# Reshaping a nanobody against a DUF2513 domain-containing protein

A helical surface that mixes charged and oily side chains poses a chemical problem: a binder must cover the hydrocarbon without stripping water from charges that it cannot pair. This site on a DUF2513 domain-containing protein from Negativicutes is such a surface, with leucines among lysines and glutamates.

Target sequence: MKLNYDLIREILFKIEEISDGYTNYESQSFVEECFPEYPNNVVLYHLKYLRQSKLIEPMDSDWIIDLTPQGHEYLNNIRTDTAWSQVKTKIQPLGSVALSVVAEVAKSLALSKLGL

Starting nanobody (VHH): QVQLVESGGGSVQAGGSLRLSCAASGKLLDNYIAGWFRQAPGKEREGVAALFVGSGETYYADSVKGRFTVSLDNAKNTVYLQMNSLKPEDTALYYCAALEQGGGRDSPDDGIFYWGQGTQVTVSA

Co-folded model of the target and the binder:
């Protein structure tokens, strides 16, 4: 399945919104309640990908607890619609790339604001 | 609103070390990037080092890699720049900066910069 980077961003925002740092959310219930406009298997695929990418925890179960520190940083680098649009413009000519590549582009754009 | 106050500047001979401090009036949250800039007379301000508060990852200008280290003490709300093996070309006014990355998706800009007043570093040959 091709990665939907916009959906990934929405999933990360939702987890940030609902998480208290310790409550377990079952992935199927999370998908049904928070993303009913998508086929369940599409959202579950992206949740699995986010775990493998170490952006959400826990990484080796189908529970949801929180964003990781790396997940928080990624979301912060793409938080505004302006920042996100800039990232998408940079990755568009690359085609379908791993989320780690998108995260590096986002970080690079953030660093450029500090002259680095 | 964050206020930044630098200290620790001074004069040192080439090869010496200095540690700059930047006290923040408010907690630097995980959506901040802390940084150091410098400006030599007649030159444009340049980025020196950055620290992503959330991950703790650090980045440096090529001219200072291996010599400078940026760090954050969360308990003291203070950003440090350890400068080793100083060279005359490091002579500049050093500024602490913090970039607050936007609070929500519909924020009107890419973030807000907060700047300190600067602290002078002078390196003698």
């Amino acid at each position: 399945m091709k990665l939907n980077y916009d959906l990934i961003r929405e999933i990360l925002f939702k987890i940030e919104e609902i998480s208290d740092g310790y409550t377990n959310y079952e992935s199927q219930s999370f998908v049904e309640e928070c993303f009913p406009e998508y086929p369940n298997n599409v959202v579950l695929y992206h949740l699995k990908y986010l775990r493998q990418s170490k952006l959400i925890e826990p990484m080796d179960s189908d529970w949801i607890i929180d964003l990781t520190p790396q997940g928080h940083e990624y979301l912060n680098n793409i938080r505004t619609d302006t920042a996100w649009s800039q990232v998408k413009t940079k990755i568009q000519p690359l085609g379908s790339v791993a989320l780690s590549v998108v995260a590096e582009v986002a970080k690079s754009l953030a660093l450029s604001k500090l002259g680095l | 609103q964050v206020q930044l106050v630098e200290s620790g500047g001074g004069s040192v001979q080439a090869g010496g070390s200095l540690r700059l401090s930047c006290a923040a009036s408010g907690k630097l949250l995980d959506n901040y990037i802390a940084g150091w800039f410098r400006q030599a007379p007649g030159k444009e301000r340049e980025g020196v080092a950055a620290l992503f508060v959330g991950s703790g990852e650090t980045y440096y200008a090529d001219s200072v890699k291996g010599r400078f280290t940026v760090s954050l003490d969360n308990a003291k709300n203070t950003v440090y720049l350890q400068m080793n093996s100083l060279k005359p070309e490091d002579t500049a006014l050093y500024y602490c900066a913090a970039l607050e990355q936007g609070g929500g998706r519909d924020s009107p800009d890419d973030g807000i910069f907060y700047w300190g007043q600067g602290t002078q570093v002078t390196v003698s040959a």

All structures and binding effects here are computed rather than measured, and may be mistaken. Numbering is sequential along each chain, not by an antibody scheme.

Initially, the binder's CDR2 loop meets target Glu73, Lys107 and Leu111, while binder Ile33, Phe37 and Phe113 gather around target Leu114. CDR3 reaches target Glu10, Asn77 and Lys113. Each step modifies the current lead, the best design so far.

## Q101T and D110Y

With Q101T and D110Y in CDR3, predicted affinity is essentially unchanged, and the current lead stays. The shorter Thr101 loses the hydrogen bond to target Asn77. Tyr110 gives up a salt bridge to target Lys113 but lies against it and target Ala83, Leu109 and Ala110. Added packing may offset the lost polar contacts.

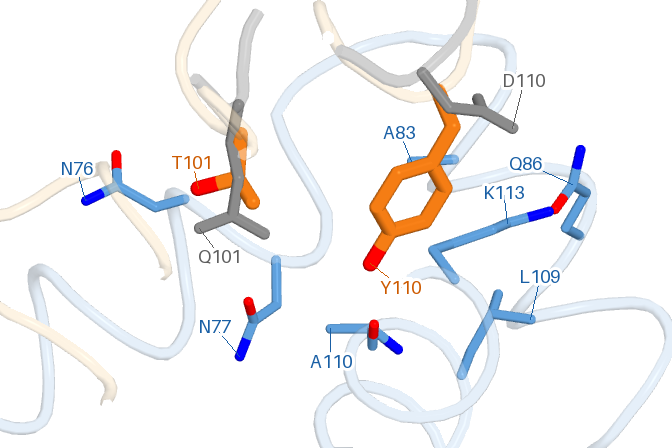
Q101T and D110Y near target Asn77, Ala83 and Lys113, with old side chains gray, new ones orange and target residues blue. Dashes in these pictures mark polar contacts in a single prediction; the text goes by what most predictions agree on, which may be fewer bonds.

## F52M and R105Y

Combining F52M and R105Y gives a poorer predicted binder. In CDR2, Met52 keeps most of the ring's neighbors but loses target Ala110. In CDR3, Arg105 pairs with target Glu10, rests on Phe13 and bonds backbone to backbone with Asp81, whereas Tyr105 finds no lasting partner. Either loss could contribute.

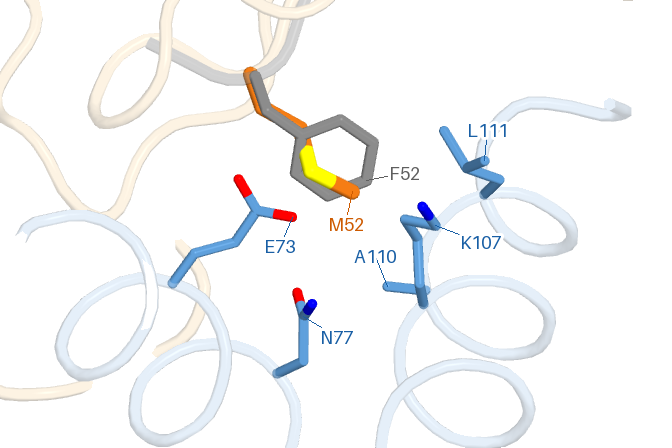
F52M among target Glu73, Lys107, Ala110 and Leu111.

## N31E and E57W

The N31E, E57W variant is expected to be a much weaker binder. Originally, Asn31 in CDR1 grazes target Asn76, and Glu57 in CDR2 forms a salt bridge with target Lys107. The variant cannot be placed reliably on the target, so its contacts offer no explanation.

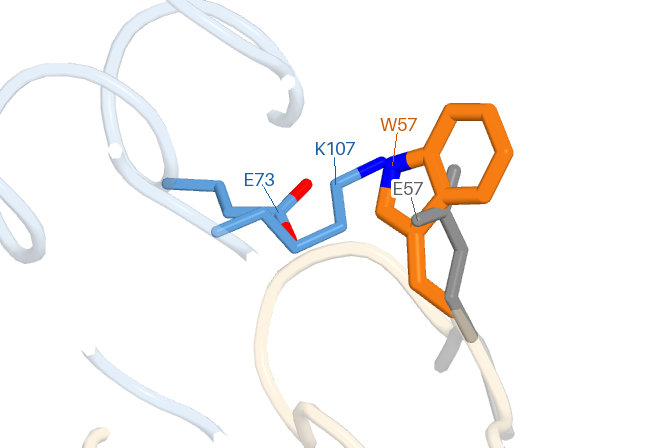
E57W with target Glu73 and Lys107.

## N31L and D109M

Predicted affinity decreases with N31L and D109M. Leu31 makes no stable contact, and Met109 in CDR3 only skims target Thr80, as the aspartate does. Binder Tyr32 replaces Gln101 in hydrogen bonding to target Asn77, and binder Leu99 leaves target Lys113. The added hydrocarbon apparently finds little to cover.

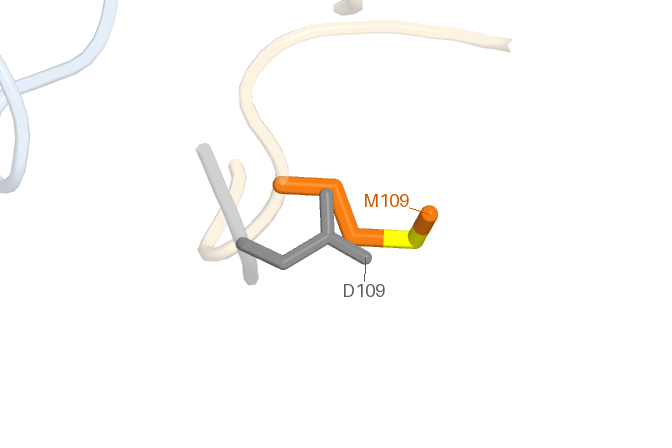
D109M, with no target residue close enough to draw.

## N31Q and S55T

Together, N31Q and S55T are expected to help, and both enter the current lead. Gln31 remains marginal to target Asn76. In CDR2, Thr55 preserves serine's hydrogen bond to target Glu73 and adds packing against it and Pro69. Threonine's extra methyl group plausibly fills space while its hydroxyl stays paired, although neither substitution is tested alone.

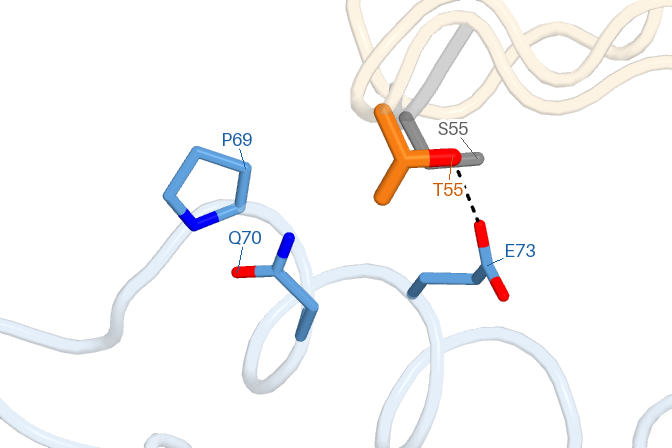
S55T beside target Pro69, Gln70 and Glu73.

## Q31N and G104D

Applying Q31N and G104D yields a better predicted binder, which becomes the current lead. The restored Asn31 still just brushes target Asn76, and position 104 in CDR3 hardly reaches target Thr80 before or after. Binder Phe113 regains target Lys113, while binder Leu99 loses target Leu114. These small shifts do not explain the gain.

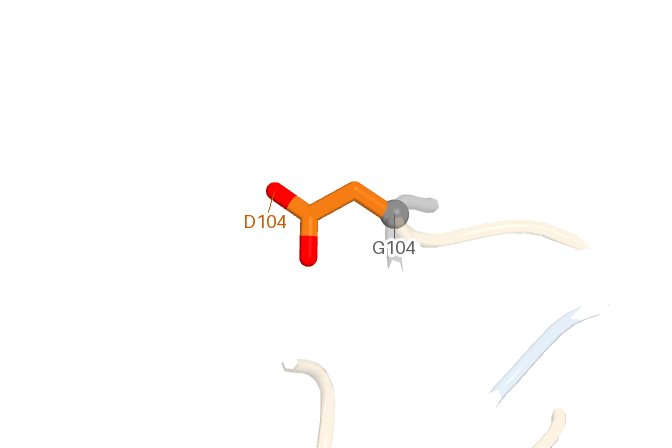
G104D, with no target residue near enough to show.

## A50K and P108N

With A50K and P108N, predicted affinity decreases sharply. Ala50 in CDR2 sits at the edge of target Leu111, Leu114 and Leu116. Lys50 hydrogen bonds to the Leu111 backbone, and Asn108 in CDR3 to target Thr82, but binder Tyr59 loses target Lys107. Placing a charge among leucines may cost more than the new bonds repay.

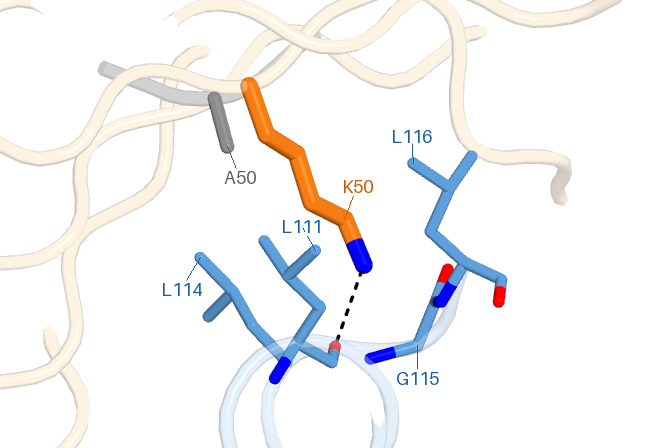
A50K beside target Leu111, Leu114 and Leu116.

## N31S and S107Y

The pair N31S and S107Y is expected to hurt considerably. Ser31 loses asparagine's faint contact with target Asn76, and Tyr107 in CDR3 merely grazes target Thr80 despite its bulk. Binder Gln101 loses its bond to target Asn77, and binder Leu99 and Phe113 leave target Lys113, suggesting an unfavorable loop rearrangement.

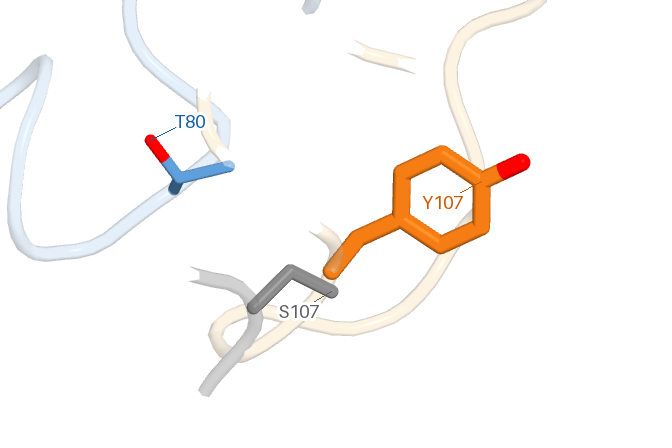
S107Y near target Thr80.

## T55R and D104N

Introducing T55R and D104N produces a poorer predicted binder. Arg55 replaces threonine's hydrogen bond with a salt bridge to target Glu73, but also approaches the positive target Lys107, so repulsion may cancel the benefit. Asn104 stays peripheral to target Thr80, though losing its charge could also matter.

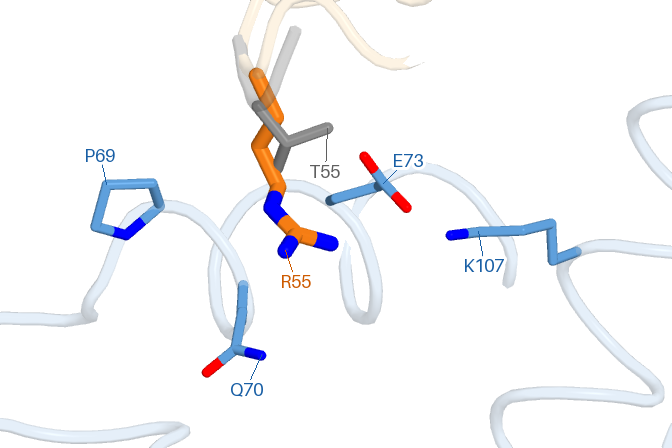
T55R with target Pro69, Gln70, Glu73 and Lys107.

## G54A and G103V

Predicted affinity increases with G54A and G103V, and both are carried forward. Gly54 in CDR2 scarcely meets target Pro69, whereas Ala54 rests against target Glu73. Binder Thr55 now reaches target Gln70, and binder Asp30 gains a backbone hydrogen bond with target Asn76. Val103 in CDR3 remains marginal to target Arg79. Replacing flexible glycines may also steady the loops.

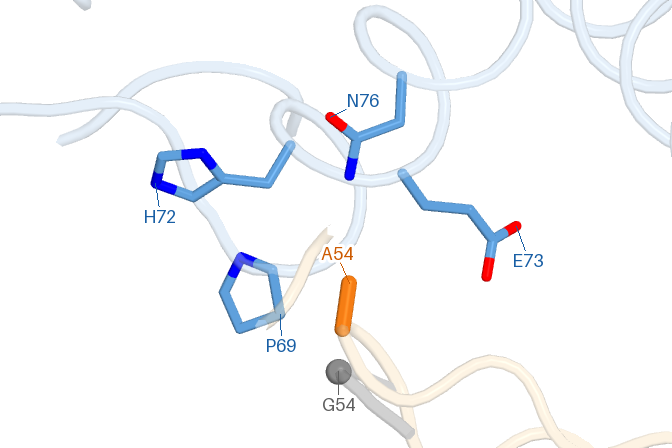
G54A near target Pro69, His72, Glu73 and Asn76.

## F52E and Y59V

The design carrying F52E and Y59V in CDR2 is a far poorer predicted binder. Glu52 loses the ring's contacts with target Ala110 and Leu111 and brings a negative charge beside target Glu73. Val59 touches target Leu111 and Leu116 but cannot keep tyrosine's hydrogen bond to Lys107. Repulsion and lost aromatic packing probably compound each other.

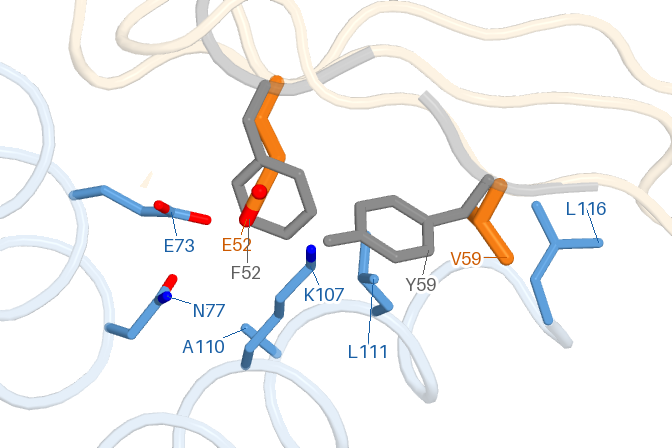
F52E and Y59V with target Glu73, Lys107, Leu111 and Leu116.

## E57A and Y59R

After E57A and Y59R, predicted affinity is about level, and neither is kept. Both the salt bridge and the hydrogen bond to target Lys107 disappear, although Arg59 still covers target Leu111. Ala57 also removes a negative charge near target Glu73, which may compensate.

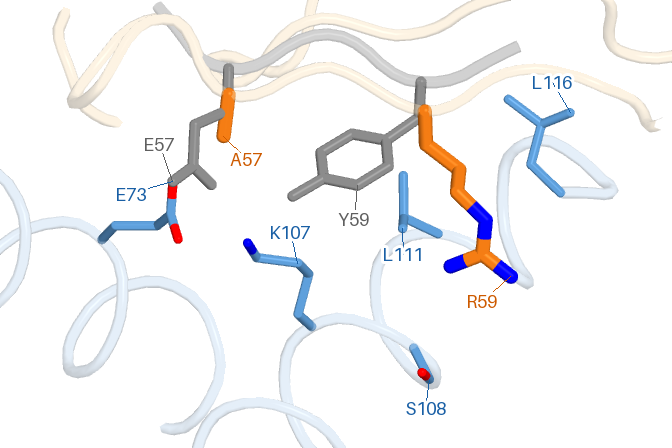
E57A and Y59R near target Glu73, Lys107 and Leu111.

## A54L and Y59I

The A54L, Y59I variant is expected to be a weaker binder. Leu54 adds contact with target His72, and Ile59 trades target Lys107 for Leu116. Meanwhile binder Asp30, Phe52 and Thr55 lose target Asn76, Ala110 and Gln70, respectively. The larger leucine may displace its neighbors, but its effect cannot be separated from that of Ile59.

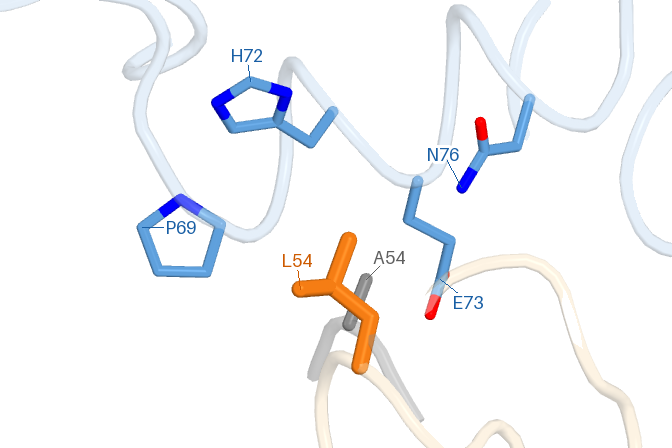
A54L beside target Pro69, His72, Glu73 and Asn76.

## E57W and R105A

Predicted affinity decreases when E57W accompanies R105A. Trp57 lies against target Gln70 and Glu73 but forfeits the salt bridge to Lys107. Ala105 touches target Thr80 in place of Glu10, Phe13 and Asp81. The new packing seems insufficient to replace these contacts.

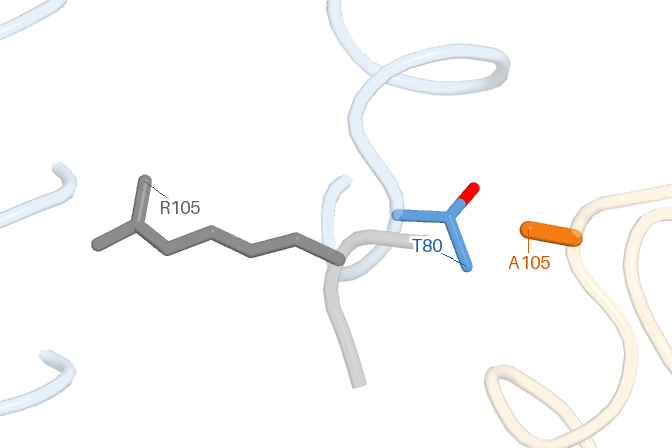
R105A near target Thr80, with the old binder laid onto the new pose.

## T55K and L99Y

Making T55K and L99Y is expected to hurt greatly. Lys55 loses threonine's packing and hydrogen bond, and forms no salt bridge with target Glu73 despite its opposite charge. Tyr99 in CDR3 meets target Lys113, as leucine does. The visible loss is at position 55, though the bulkier ring may contribute.

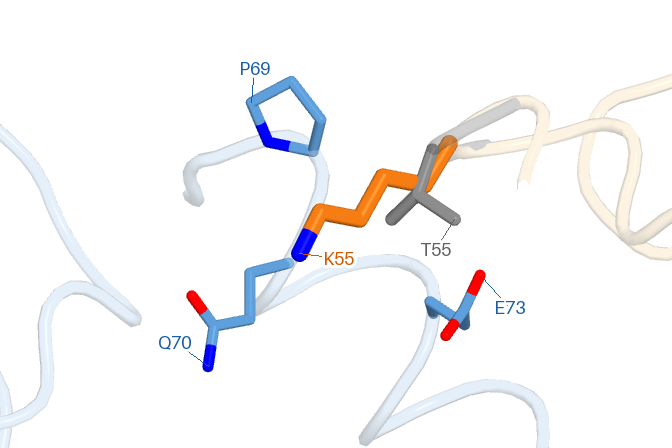
T55K near target Pro69, Gln70 and Glu73.

## G54A, S55T, G103V and G104D together

The best design overall carries these four substitutions: QVQLVESGGGSVQAGGSLRLSCAASGKLLDNYIAGWFRQAPGKEREGVAALFVATGETYYADSVKGRFTVSLDNAKNTVYLQMNSLKPEDTALYYCAALEQGVDRDSPDDGIFYWGQGTQVTVSA

It is expected to be a much stronger binder than the starting nanobody, and its interface is modelled with confidence. Here binder Asp109 supplies the salt bridge to target Lys113 that Asp110 makes at the start.

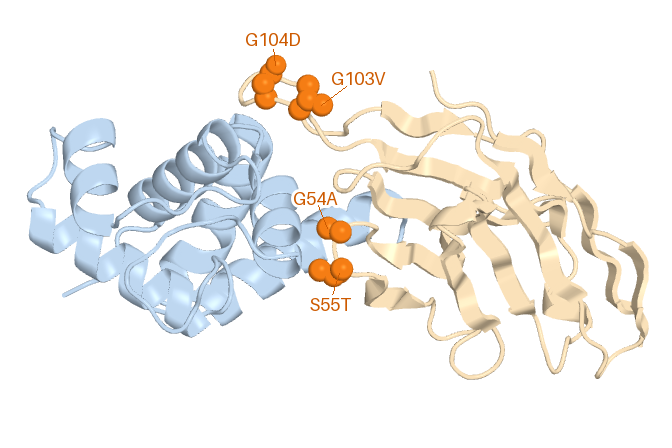
The final complex, with the target pale blue, the binder pale orange and side chains that differ from the start as orange spheres.

## What this target wants

Because substitutions come in pairs, preferences at single positions are inferences. The predictions favor hydrophobic cover for target Leu111 and Leu114, supplied by binder Ile33, Phe37, Phe52, Tyr59 and Phe113. Beside target Glu73 they favor compact side chains: alanine at binder position 54 and threonine, with its hydroxyl and methyl, at 55.

In CDR3, they favor keeping Gln101 for target Asn77, Arg105 for target Glu10 and Phe13, and an aspartate for target Lys113. Binder Val103 and Asp104 accompany gains without clear contacts, while the polar bonds from binder positions 57 and 59 appear negotiable.

The predictions discourage charge at binder positions 50 and 52, long cations at 55, and bulk at 54 or 57. Large side chains at peripheral binder positions 107 and 109 also accompany losses. A new contact appears worthwhile mainly when it preserves the packing and charge balance around it.